# Substitutions in a nanobody modelled against a sesame pentatricopeptide repeat protein

The target is a mitochondrial pentatricopeptide repeat-containing protein from Sesamum, possibly a single domain of it: MRWPAVCSTPSSLARHCRALMRSCARHSVLGTGQKLHATVITSGLLDLPKTFLRNVILHMYAACGDVLAARKLFDEIPITQKDTVDWTMLMDCYSRGGLSMDALSLFVSMRREGY

The starting binder is a 120-residue nanobody (VHH): EVQLVESGGGLVQPGGSLRLSCTTSTSSLSILERGWYRQAPGKQRELVASILSFDIKIYADSMKGRFTISRDNARNTVFLEMNNLTTEDTAVYYCNALVDYPDGEDEDYWGQGTQVTVSS

Predicted complex (target, then binder):
């Protein structure tokens, strides 16, 4: 993917990538989401503070049903930067994939963390 | 606020073609995604095609090869070219835009819809 010239700052580019990632999630286009994730990595955008790109990428993989990729990102997000949606989307992804024991285990962990 | 104006719907015979147009009322907002959805009677609204920033195009599997989405940025217009239409394509077609607000959440805007009827 090539960045348009209008995305002249790292934070405006990160914001556009968040929006595109949400579009991939809502249309369940895993392949496009994976390519965008790779572009986010190669552009160095994950190193920027407080962009919440990992959270949105997690949500995209969960919506697209890639539970392994979703879990990997979930584990990479510091507990202080997780929110309720991070937990509930991963649990739903486990449940839809028939992994009910994993979903239950995650729920127990969520409750222990005070969510 | 964004207003979307669809045109190009109508009555067409099976095997025919139509071109839908959707013009956005303003160019001052950052539009990340424009697309077409359809809703047949008694069914849920479904994606037909969407065009994202960076010219990324998404088609529903059932429309693949028959429908083409494109845009003309100078006129703030997106098009849906529909070919080889069948009675299964009869629906109200809605234009959609996803608008990027820098300090807010993205918002979806919808047109009023344009009827496409495929009938002998």
């Amino acid at each position: 993917m090539r960045w348009p010239a209008v995305c002249s700052t790292p934070s405006s580019l990160a914001r556009h990538c968040r929006a595109l990632m949400r579009s991939c999630a809502r249309h369940s286009v895993l392949g496009t989401g994976q390519k965008l994730h790779a572009t986010v990595i190669t552009s160095g955008l994950l190193d920027l503070p407080k962009t919440f790109l990992r959270n949105v990428i997690l949500h995209m993989y969960a919506a697209c049903g890639d539970v392994l990729a979703a879990r990997k990102l979930f584990d990479e997000i510091p507990i202080t930067q997780k929110d309720t949606v991070d937990w509930t989307m991963l649990m739903d992804c486990y449940s839809r994939g028939g992994l009910s024991m994993d979903a239950l285990s995650l729920f127990v962990s969520m409750r222990r963390e005070g969510y | 606020e964004v207003q979307l104006v669809e045109s190009g719907g109508g009555l067409v015979q099976p095997g025919g073609s139509l071109r839908l147009s959707c013009t956005t009322s303003t160019s001052s907002l950052s539009i990340l995604e424009r697309g077409w959805y359809r809703q047949a009677p008694g069914k849920q609204r479904e994606l037909v095609a969407s065009i994202l920033s960076f010219d990324i195009k998404i088609y529903a599997d059932s429309m693949k090869g028959r429908f083409t989405i494109s845009r003309d940025n100078a006129r703030n217009t997106v098009f849906l070219e529909m070919n080889n239409l069948t009675t299964e394509d009869t629906a109200v077609y809605y234009c959609n835009a996803l608008v990027d607000y820098p300090d807010g959440e993205d918002e979806d805007y919808w047109g009023q819809g344009t009827q496409v009827t495929v009938s002998s």

The site combines a helical face of the target, carrying Ala19, Leu20, Arg22, Ser23, Arg26 and His27, with nearby loop residues Met1, Trp3, Pro4 and Val29. Numbering is sequential along each chain and follows no antibody scheme. All structures and outcomes here are computed predictions, untested by experiment. Each mutant is compared with the working design, the best obtained up to that point.

## Leucine 32 to arginine, glutamate 33 to methionine, leucine 52 to glutamine, phenylalanine 54 to tyrosine

Binder Leu32 rests on target Ala19, and Glu33 bonds to target Ser23, Arg26 and His27. The binder's Leu52 and Phe54 both cover target Leu20. Probably, these substitutions leave the binder holding the target less tightly. No reliable pose emerges. Removing an acid and adding a base plausibly suits this arginine-rich helix poorly, though no substitution is isolated.

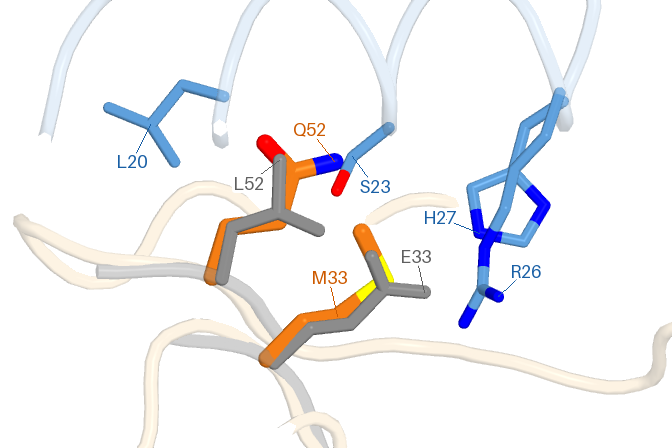
Glutamate 33 to methionine and leucine 52 to glutamine, overlaid on the earlier pose (old side chains gray, new orange), with target Leu20, Ser23, Arg26 and His27 in blue. Dashes in these pictures mark polar contacts in a single prediction; the text goes by what most predictions agree on, which may be fewer bonds.

## Aspartate 108 to tyrosine

In the binder's CDR3, Asp108 forms a salt bridge with target Arg26. Following the substitution, the target is predicted to be bound about as well as before. The tyrosine lies against Arg26 and hydrogen-bonds to it, perhaps offsetting the lost charge pair and a lost hydrogen bond from binder Asn96. The aspartate stays.

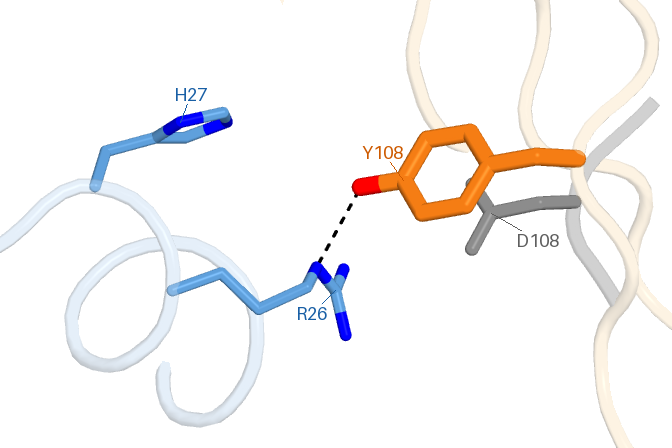
Aspartate 108 to tyrosine, beside target Arg26 and His27.

## Leucine 32 to tyrosine

Binder Leu32, in CDR1, contacts target Ala19. The predicted consequence for complex formation is a gain, and this mutant becomes the working design. Tyrosine keeps that contact, while binder Leu29, Phe54 and Asp100 reach target Val6, Arg2 and Arg15, respectively. Binder Asn96 and Asp108 lose their bonds to target Arg26. The larger ring may seat the binder differently over the small alanine.

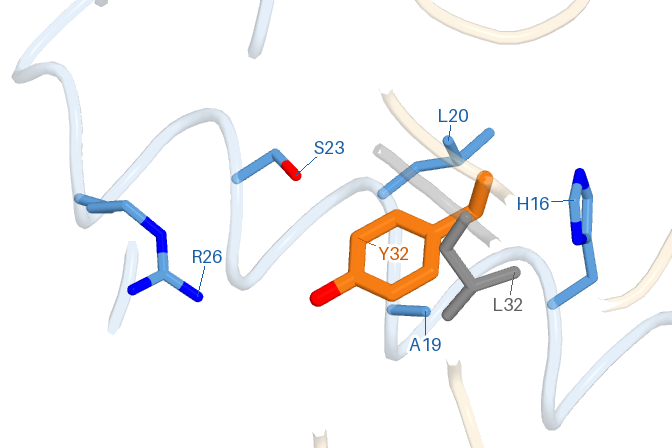
Leucine 32 to tyrosine, with target His16, Ala19, Leu20, Ser23 and Arg26.

## Leucine 29 to isoleucine, leucine 52 to valine, phenylalanine 54 to isoleucine, leucine 98 to isoleucine

Binder Leu29 touches target Val6, Leu52 and Phe54 cover target Leu20 and its surroundings, and Leu98 grazes target Ser23 and Arg26. Under these substitutions, modelled affinity falls steeply, and the binder cannot be placed with confidence. Every replacement is hydrophobic but branched near the backbone, suggesting that shape matters as well as hydrophobicity.

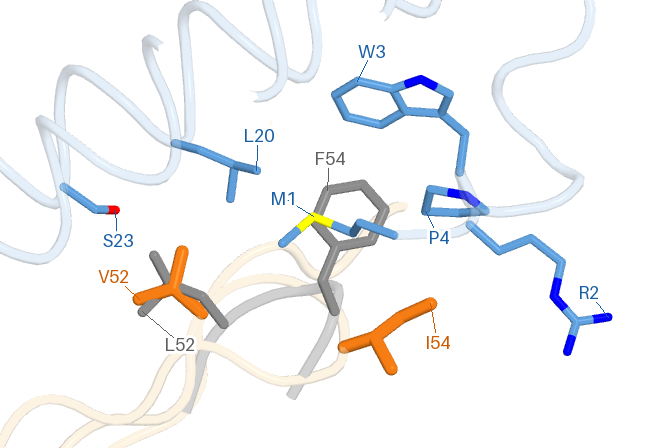
Phenylalanine 54 to isoleucine and leucine 52 to valine, overlaid on the earlier pose near target Trp3, Pro4, Leu20 and Ser23.

## Glycine 104 to isoleucine

Binder Gly104, in CDR3, has no persistent contact with the target. The mutant is expected to bind about as tightly as the working design. Isoleucine also stays clear of the target, which probably explains the indifference, and it is not adopted.

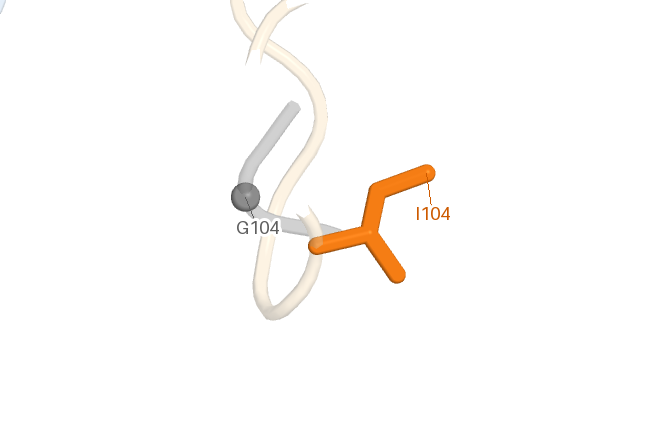
Glycine 104 to isoleucine, with no target residue close enough to draw.

## Aspartate 100 to glutamate

Binder Asp100, also in CDR3, pairs with target Arg15 and Arg22 and touches Ala19. Following the substitution, the target should be bound about equally well, by prediction. Glutamate gives up the salt bridges but hydrogen-bonds to target His16 and lies against Arg15 and Ala19, possibly an even exchange. Aspartate is retained.

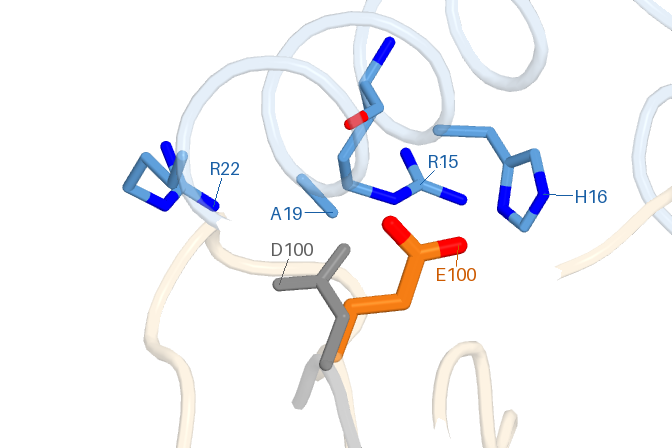
Aspartate 100 to glutamate, among target Arg15, His16, Ala19 and Arg22.

## Aspartate 100 to serine

This substitution removes the binder's charge beside target Arg15 and Arg22. The computed consequence for complex formation is negligible, and the working design stands. Serine only brushes target Arg15 and Ala19, so the salt bridges seem to contribute little at this stage, perhaps because water competes for the charges.

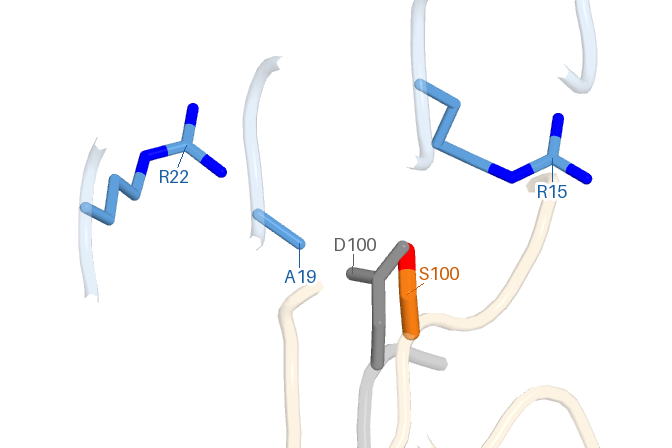
Aspartate 100 to serine, with target Arg15, Ala19 and Arg22.

## Glutamate 33 to arginine, serine 50 to aspartate, leucine 98 to histidine, aspartate 100 to glutamine

Binder Glu33 hydrogen-bonds to target Ser23 and His27, and Asp100 pairs with target Arg15 and Arg22, while Ser50 and Leu98 make only glancing contacts. Under these substitutions, predicted affinity drops sharply, with no dependable pose. Repulsion between binder Arg33 and target Arg26 is one possible cause.

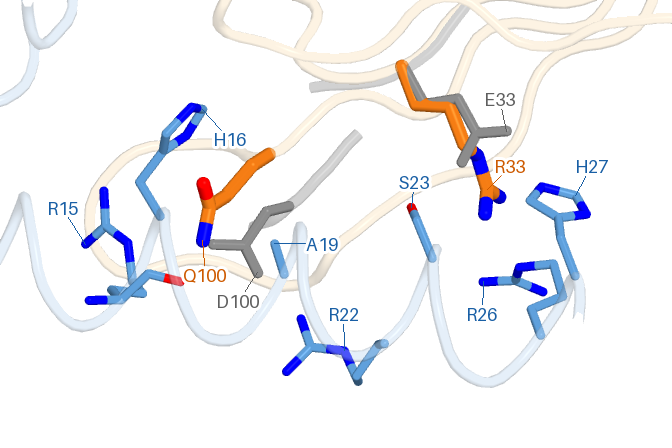
Aspartate 100 to glutamine and glutamate 33 to arginine, overlaid on the earlier pose near target Arg15, Arg22, Ser23, Arg26 and His27.

## Leucine 29 to serine, leucine 98 to tryptophan, glycine 104 to isoleucine, glutamate 105 to serine

Binder Leu29 touches target Val6, Leu98 skims target Ser23 and Arg26, and Gly104 and Glu105 lack lasting contacts. Together, the substitutions are predicted to leave the binder holding the target far more tightly, and all four enter the working design.

Binder Trp98 lies across target Ala19, Arg22 and Arg26. Binder Ile104 now meets target Phe52 and forms a backbone hydrogen bond with Arg22, which binder Ser105 grazes. Binder Ser29 leaves the interface, while Tyr32 extends to target Arg15 and His16, and Phe54 to target Cys7. Tryptophan is an attractive explanation, since its broad ring suits arginine side chains, but it is never tested alone.

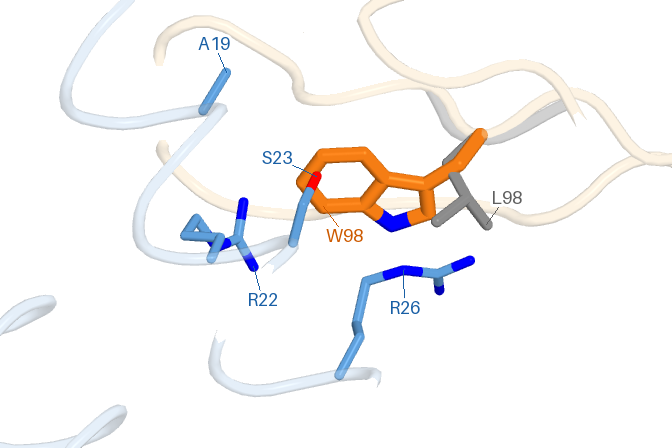
Leucine 98 to tryptophan, with the old binder overlaid on the new pose beside target Ala19, Arg22, Ser23 and Arg26.

## Tyrosine 32 to glutamate

Binder Tyr32 now covers target Arg15, His16 and Ala19. Following the substitution, the target is predicted to be bound less well, so tyrosine stays. Glutamate hydrogen-bonds to His16 and still touches Ala19, but leaves Arg15, which also loses its salt bridge with binder Asp100. Aromatic surface appears more useful here than negative charge.

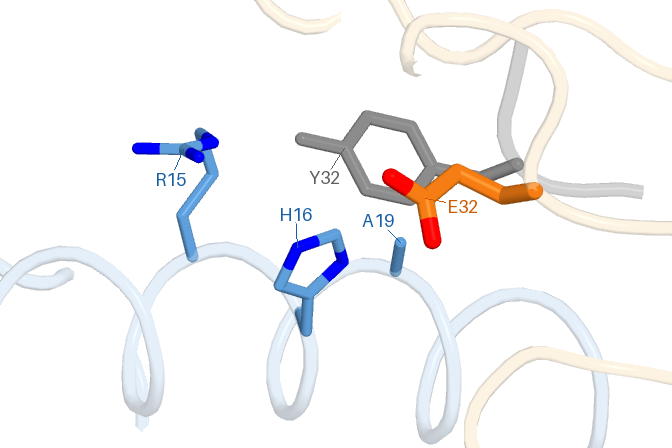
Tyrosine 32 to glutamate, against target Arg15, His16 and Ala19.

## Glutamate 33 to alanine, serine 53 to leucine, phenylalanine 54 to methionine, isoleucine 104 to phenylalanine

Binder Glu33 bonds to target Ser23, Arg26 and His27, Ser53 touches target Leu20, and Ile104 meets target Phe52. Binder Phe54 nestles among target Trp3, Pro4, Cys7, Leu13, His16 and Leu20. The modelled consequence for complex formation is a large loss. Binder Ala33 forms no polar bonds, Leu53 makes only light contact, and Met54 reaches just the target's first few residues. Binder Phe104 preserves its predecessor's contacts, so positions 33 and 54 are the likelier causes.

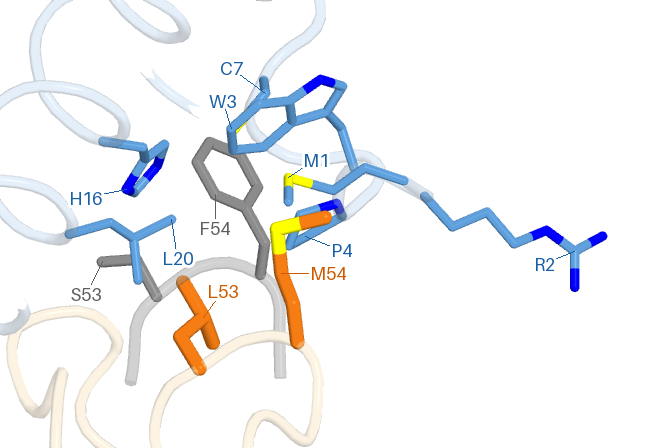
Phenylalanine 54 to methionine and serine 53 to leucine, near target Met1, Trp3, Pro4, Cys7, His16 and Leu20.

## Tyrosine 32 to aspartate, leucine 52 to valine, asparagine 96 to leucine, aspartate 100 to threonine

Binder Tyr32 covers target Arg15, His16 and Ala19, Leu52 contacts target Leu20 and Ser23, and Asn96 skims target Arg26. Binder Asp100 now pairs with target Arg15, Arg18 and Arg22. Under these substitutions, computed affinity falls a long way. Binder Asp32 pairs with target Arg15 and Val52 keeps its contacts, but Leu96 and Thr100 hardly engage. The backbone hydrogen bonds from binder Tyr101 and Pro102 to target Arg18 also vanish, suggesting a loosened CDR3.

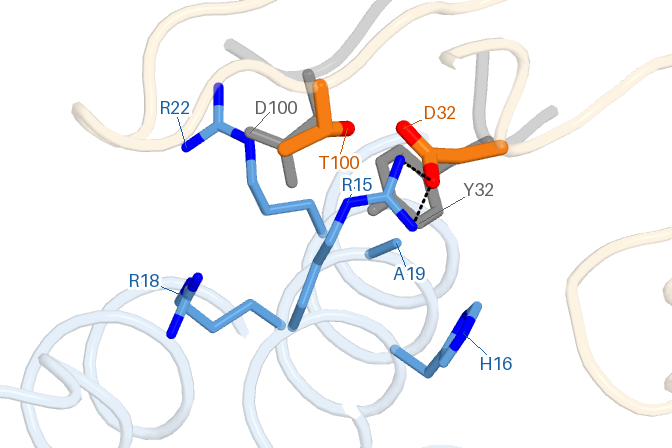
Aspartate 100 to threonine and tyrosine 32 to aspartate, with target Arg15, His16, Arg18, Ala19 and Arg22.

## Serine 50 to histidine

Binder Ser50, in CDR2, only grazes target His27. Probably, the substitution leaves binding about as tight as before, and serine is kept. Histidine is equally peripheral. Binder Glu33 shifts its packing from target His27 to Ser23, while binder Leu47 and Ile58 lose contact with target His27 and Val29, respectively, apparently at little cost.

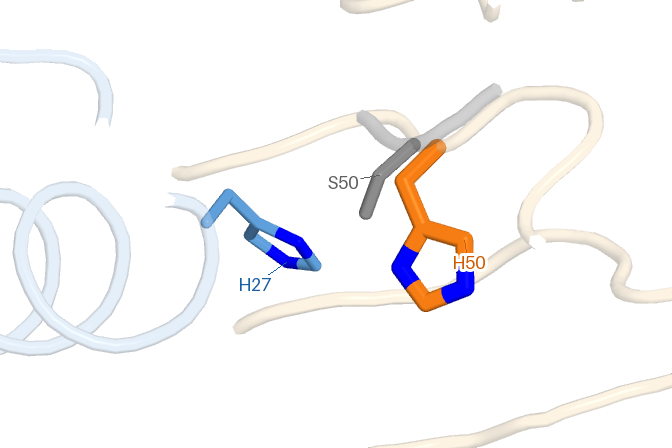
Serine 50 to histidine, beside target His27.

## Tyrosine 32 to isoleucine, leucine 52 to phenylalanine, isoleucine 58 to threonine, aspartate 100 to phenylalanine

Binder Tyr32 and Asp100 engage the target helix around Arg15 and Ala19, Leu52 meets target Leu20 and Ser23, and Ile58 touches target His27 and Val29. Following these substitutions, the target is expected to be bound far less well. No trustworthy pose is found, so crowding by the new phenylalanines and loss of the tyrosine ring remain conjectural causes.

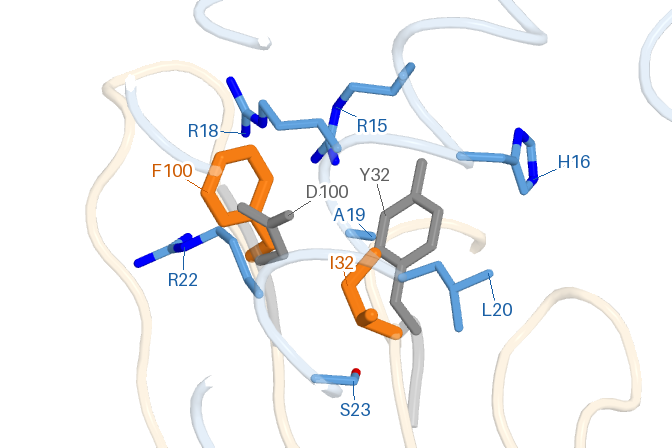
Aspartate 100 to phenylalanine and tyrosine 32 to isoleucine, overlaid on the earlier pose near target Arg15, His16, Arg18, Ala19 and Arg22.

## Leucine 52 to isoleucine, tryptophan 98 to methionine, aspartate 100 to glutamate, isoleucine 104 to glycine

Binder Leu52 contacts target Leu20 and Ser23, Trp98 and Asp100 engage target Ala19 and neighbouring arginines, and Ile104 meets target Phe52. The predicted consequence for complex formation is a heavy loss. Of the target residues, Ile52 retains only Leu20, Met98 only Arg26, and Glu100 only Arg18 and Arg22, while Gly104 releases Phe52. Binder Tyr32 also leaves target Arg15 and His16 and bonds to Arg26. Reduced packing plausibly outweighs the surviving charge pairs.

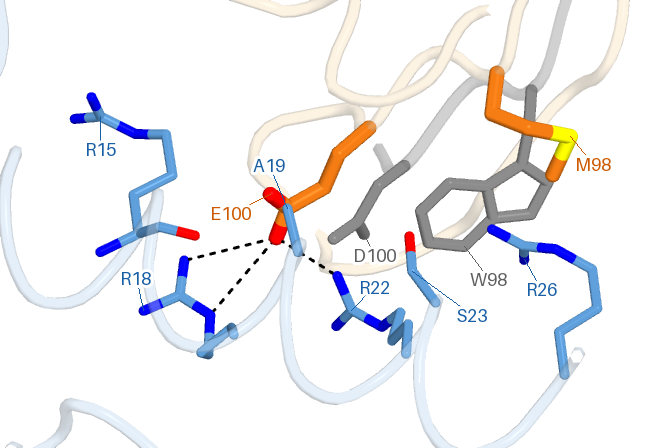
Aspartate 100 to glutamate and tryptophan 98 to methionine, among target Arg15, Arg18, Ala19, Arg22 and Arg26.

## Serine 53 to lysine, isoleucine 56 to leucine, tyrosine 101 to phenylalanine, aspartate 108 to asparagine

Binder Ser53 and Ile56 touch target Leu20, Tyr101 makes a backbone hydrogen bond with target Arg18, and Asp108 pairs with target Arg26. Under these substitutions, modelled affinity declines greatly. Binder Leu56 trades target Leu20 for Thr32, the other replacements make only faint contact, and binder Ile104 loses target Phe52. Added positive charge may contribute, as may the scattered losses of contact.

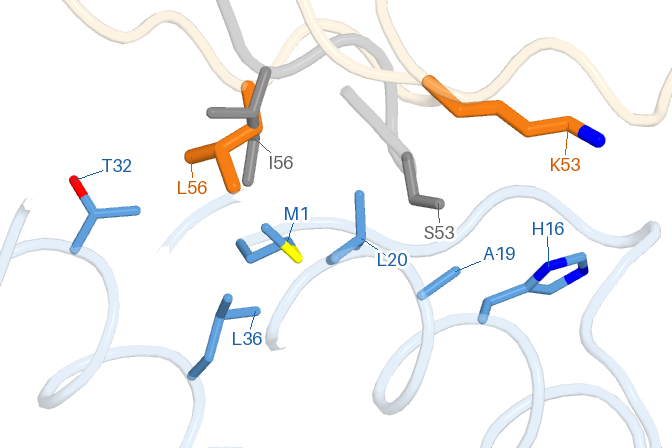
Isoleucine 56 to leucine and serine 53 to lysine, near target Met1, His16, Leu20 and Thr32.

## Tryptophan 98 to methionine, aspartate 100 to glutamate, tyrosine 101 to leucine, isoleucine 104 to glycine

These binder CDR3 positions engage target Arg15, Arg18, Ala19, Arg22, Arg26 and Phe52. Probably, the substitutions leave the target less tightly bound. Binder Met98 again touches only target Arg26, Gly104 releases target Phe52, and Tyr32 shifts toward target Arg26. Binder Glu100 pairs with target Arg15 and Arg22, and Leu101 makes a backbone bond with Arg15. The predicted loss is smaller than when Ile52 accompanies the shared substitutions, but retaining Leu52 and introducing Leu101 cannot be separated as causes.

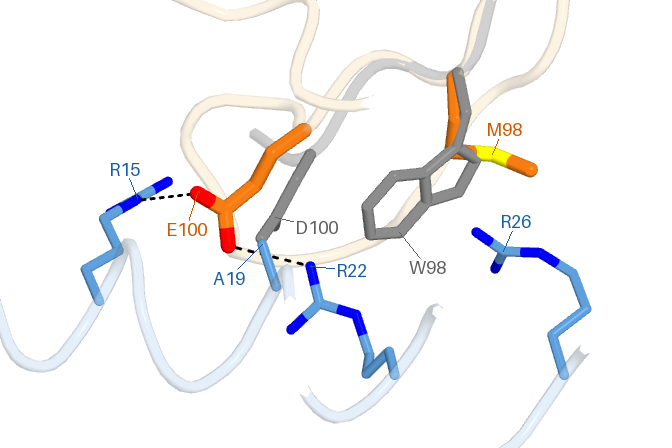
Aspartate 100 to glutamate and tryptophan 98 to methionine, with the old binder overlaid on the new pose near target Arg15, Ala19, Arg22 and Arg26.

## The final design and the preferences of the site

The best design combines leucine 32 to tyrosine with leucine 29 to serine, leucine 98 to tryptophan, glycine 104 to isoleucine and glutamate 105 to serine. It is predicted to bind far better than the starting nanobody, with moderate confidence in the modelled interface.

Its sequence is: EVQLVESGGGLVQPGGSLRLSCTTSTSSSSIYERGWYRQAPGKQRELVASILSFDIKIYADSMKGRFTISRDNARNTVFLEMNNLTTEDTAVYYCNAWVDYPDISDEDYWGQGTQVTVSS

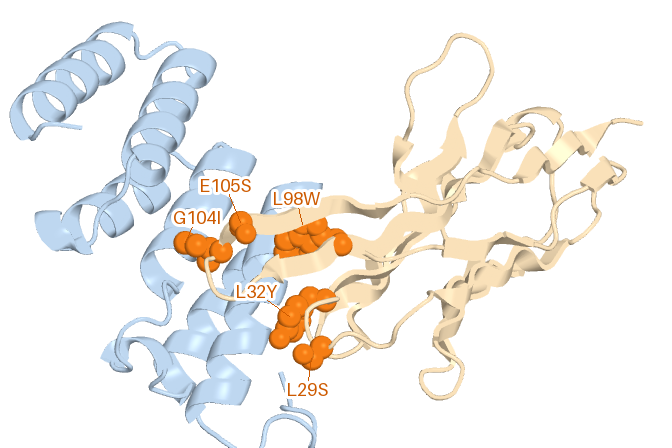
The final complex, with the target pale blue, the binder pale orange and side chains differing from the start as orange spheres.

The predictions favor aromatic side chains over the target helix, with acids beside its arginines. Binder Tyr32, covering target Arg15, His16 and Ala19, has the clearest support because single substitutions isolate it. Evidence from combined substitutions favors binder Trp98 across target Ala19, Arg22 and Arg26, Phe54 and Leu52 around target Leu20, and a hydrophobic residue at 104 facing target Phe52.

Among the polar positions, the models favor keeping binder Glu33 against target Ser23, Arg26 and His27. Binder Asp100 sits among target Arg15, Arg18 and Arg22, although it is replaceable before CDR3 is remodelled. Binder positions 50 and 108 each tolerate the single substitution tried. The predictions disfavor trading the tyrosine for an acid and, less certainly, shrinking the other aromatic residues, replacing Leu52 or adding positive charge against this basic surface.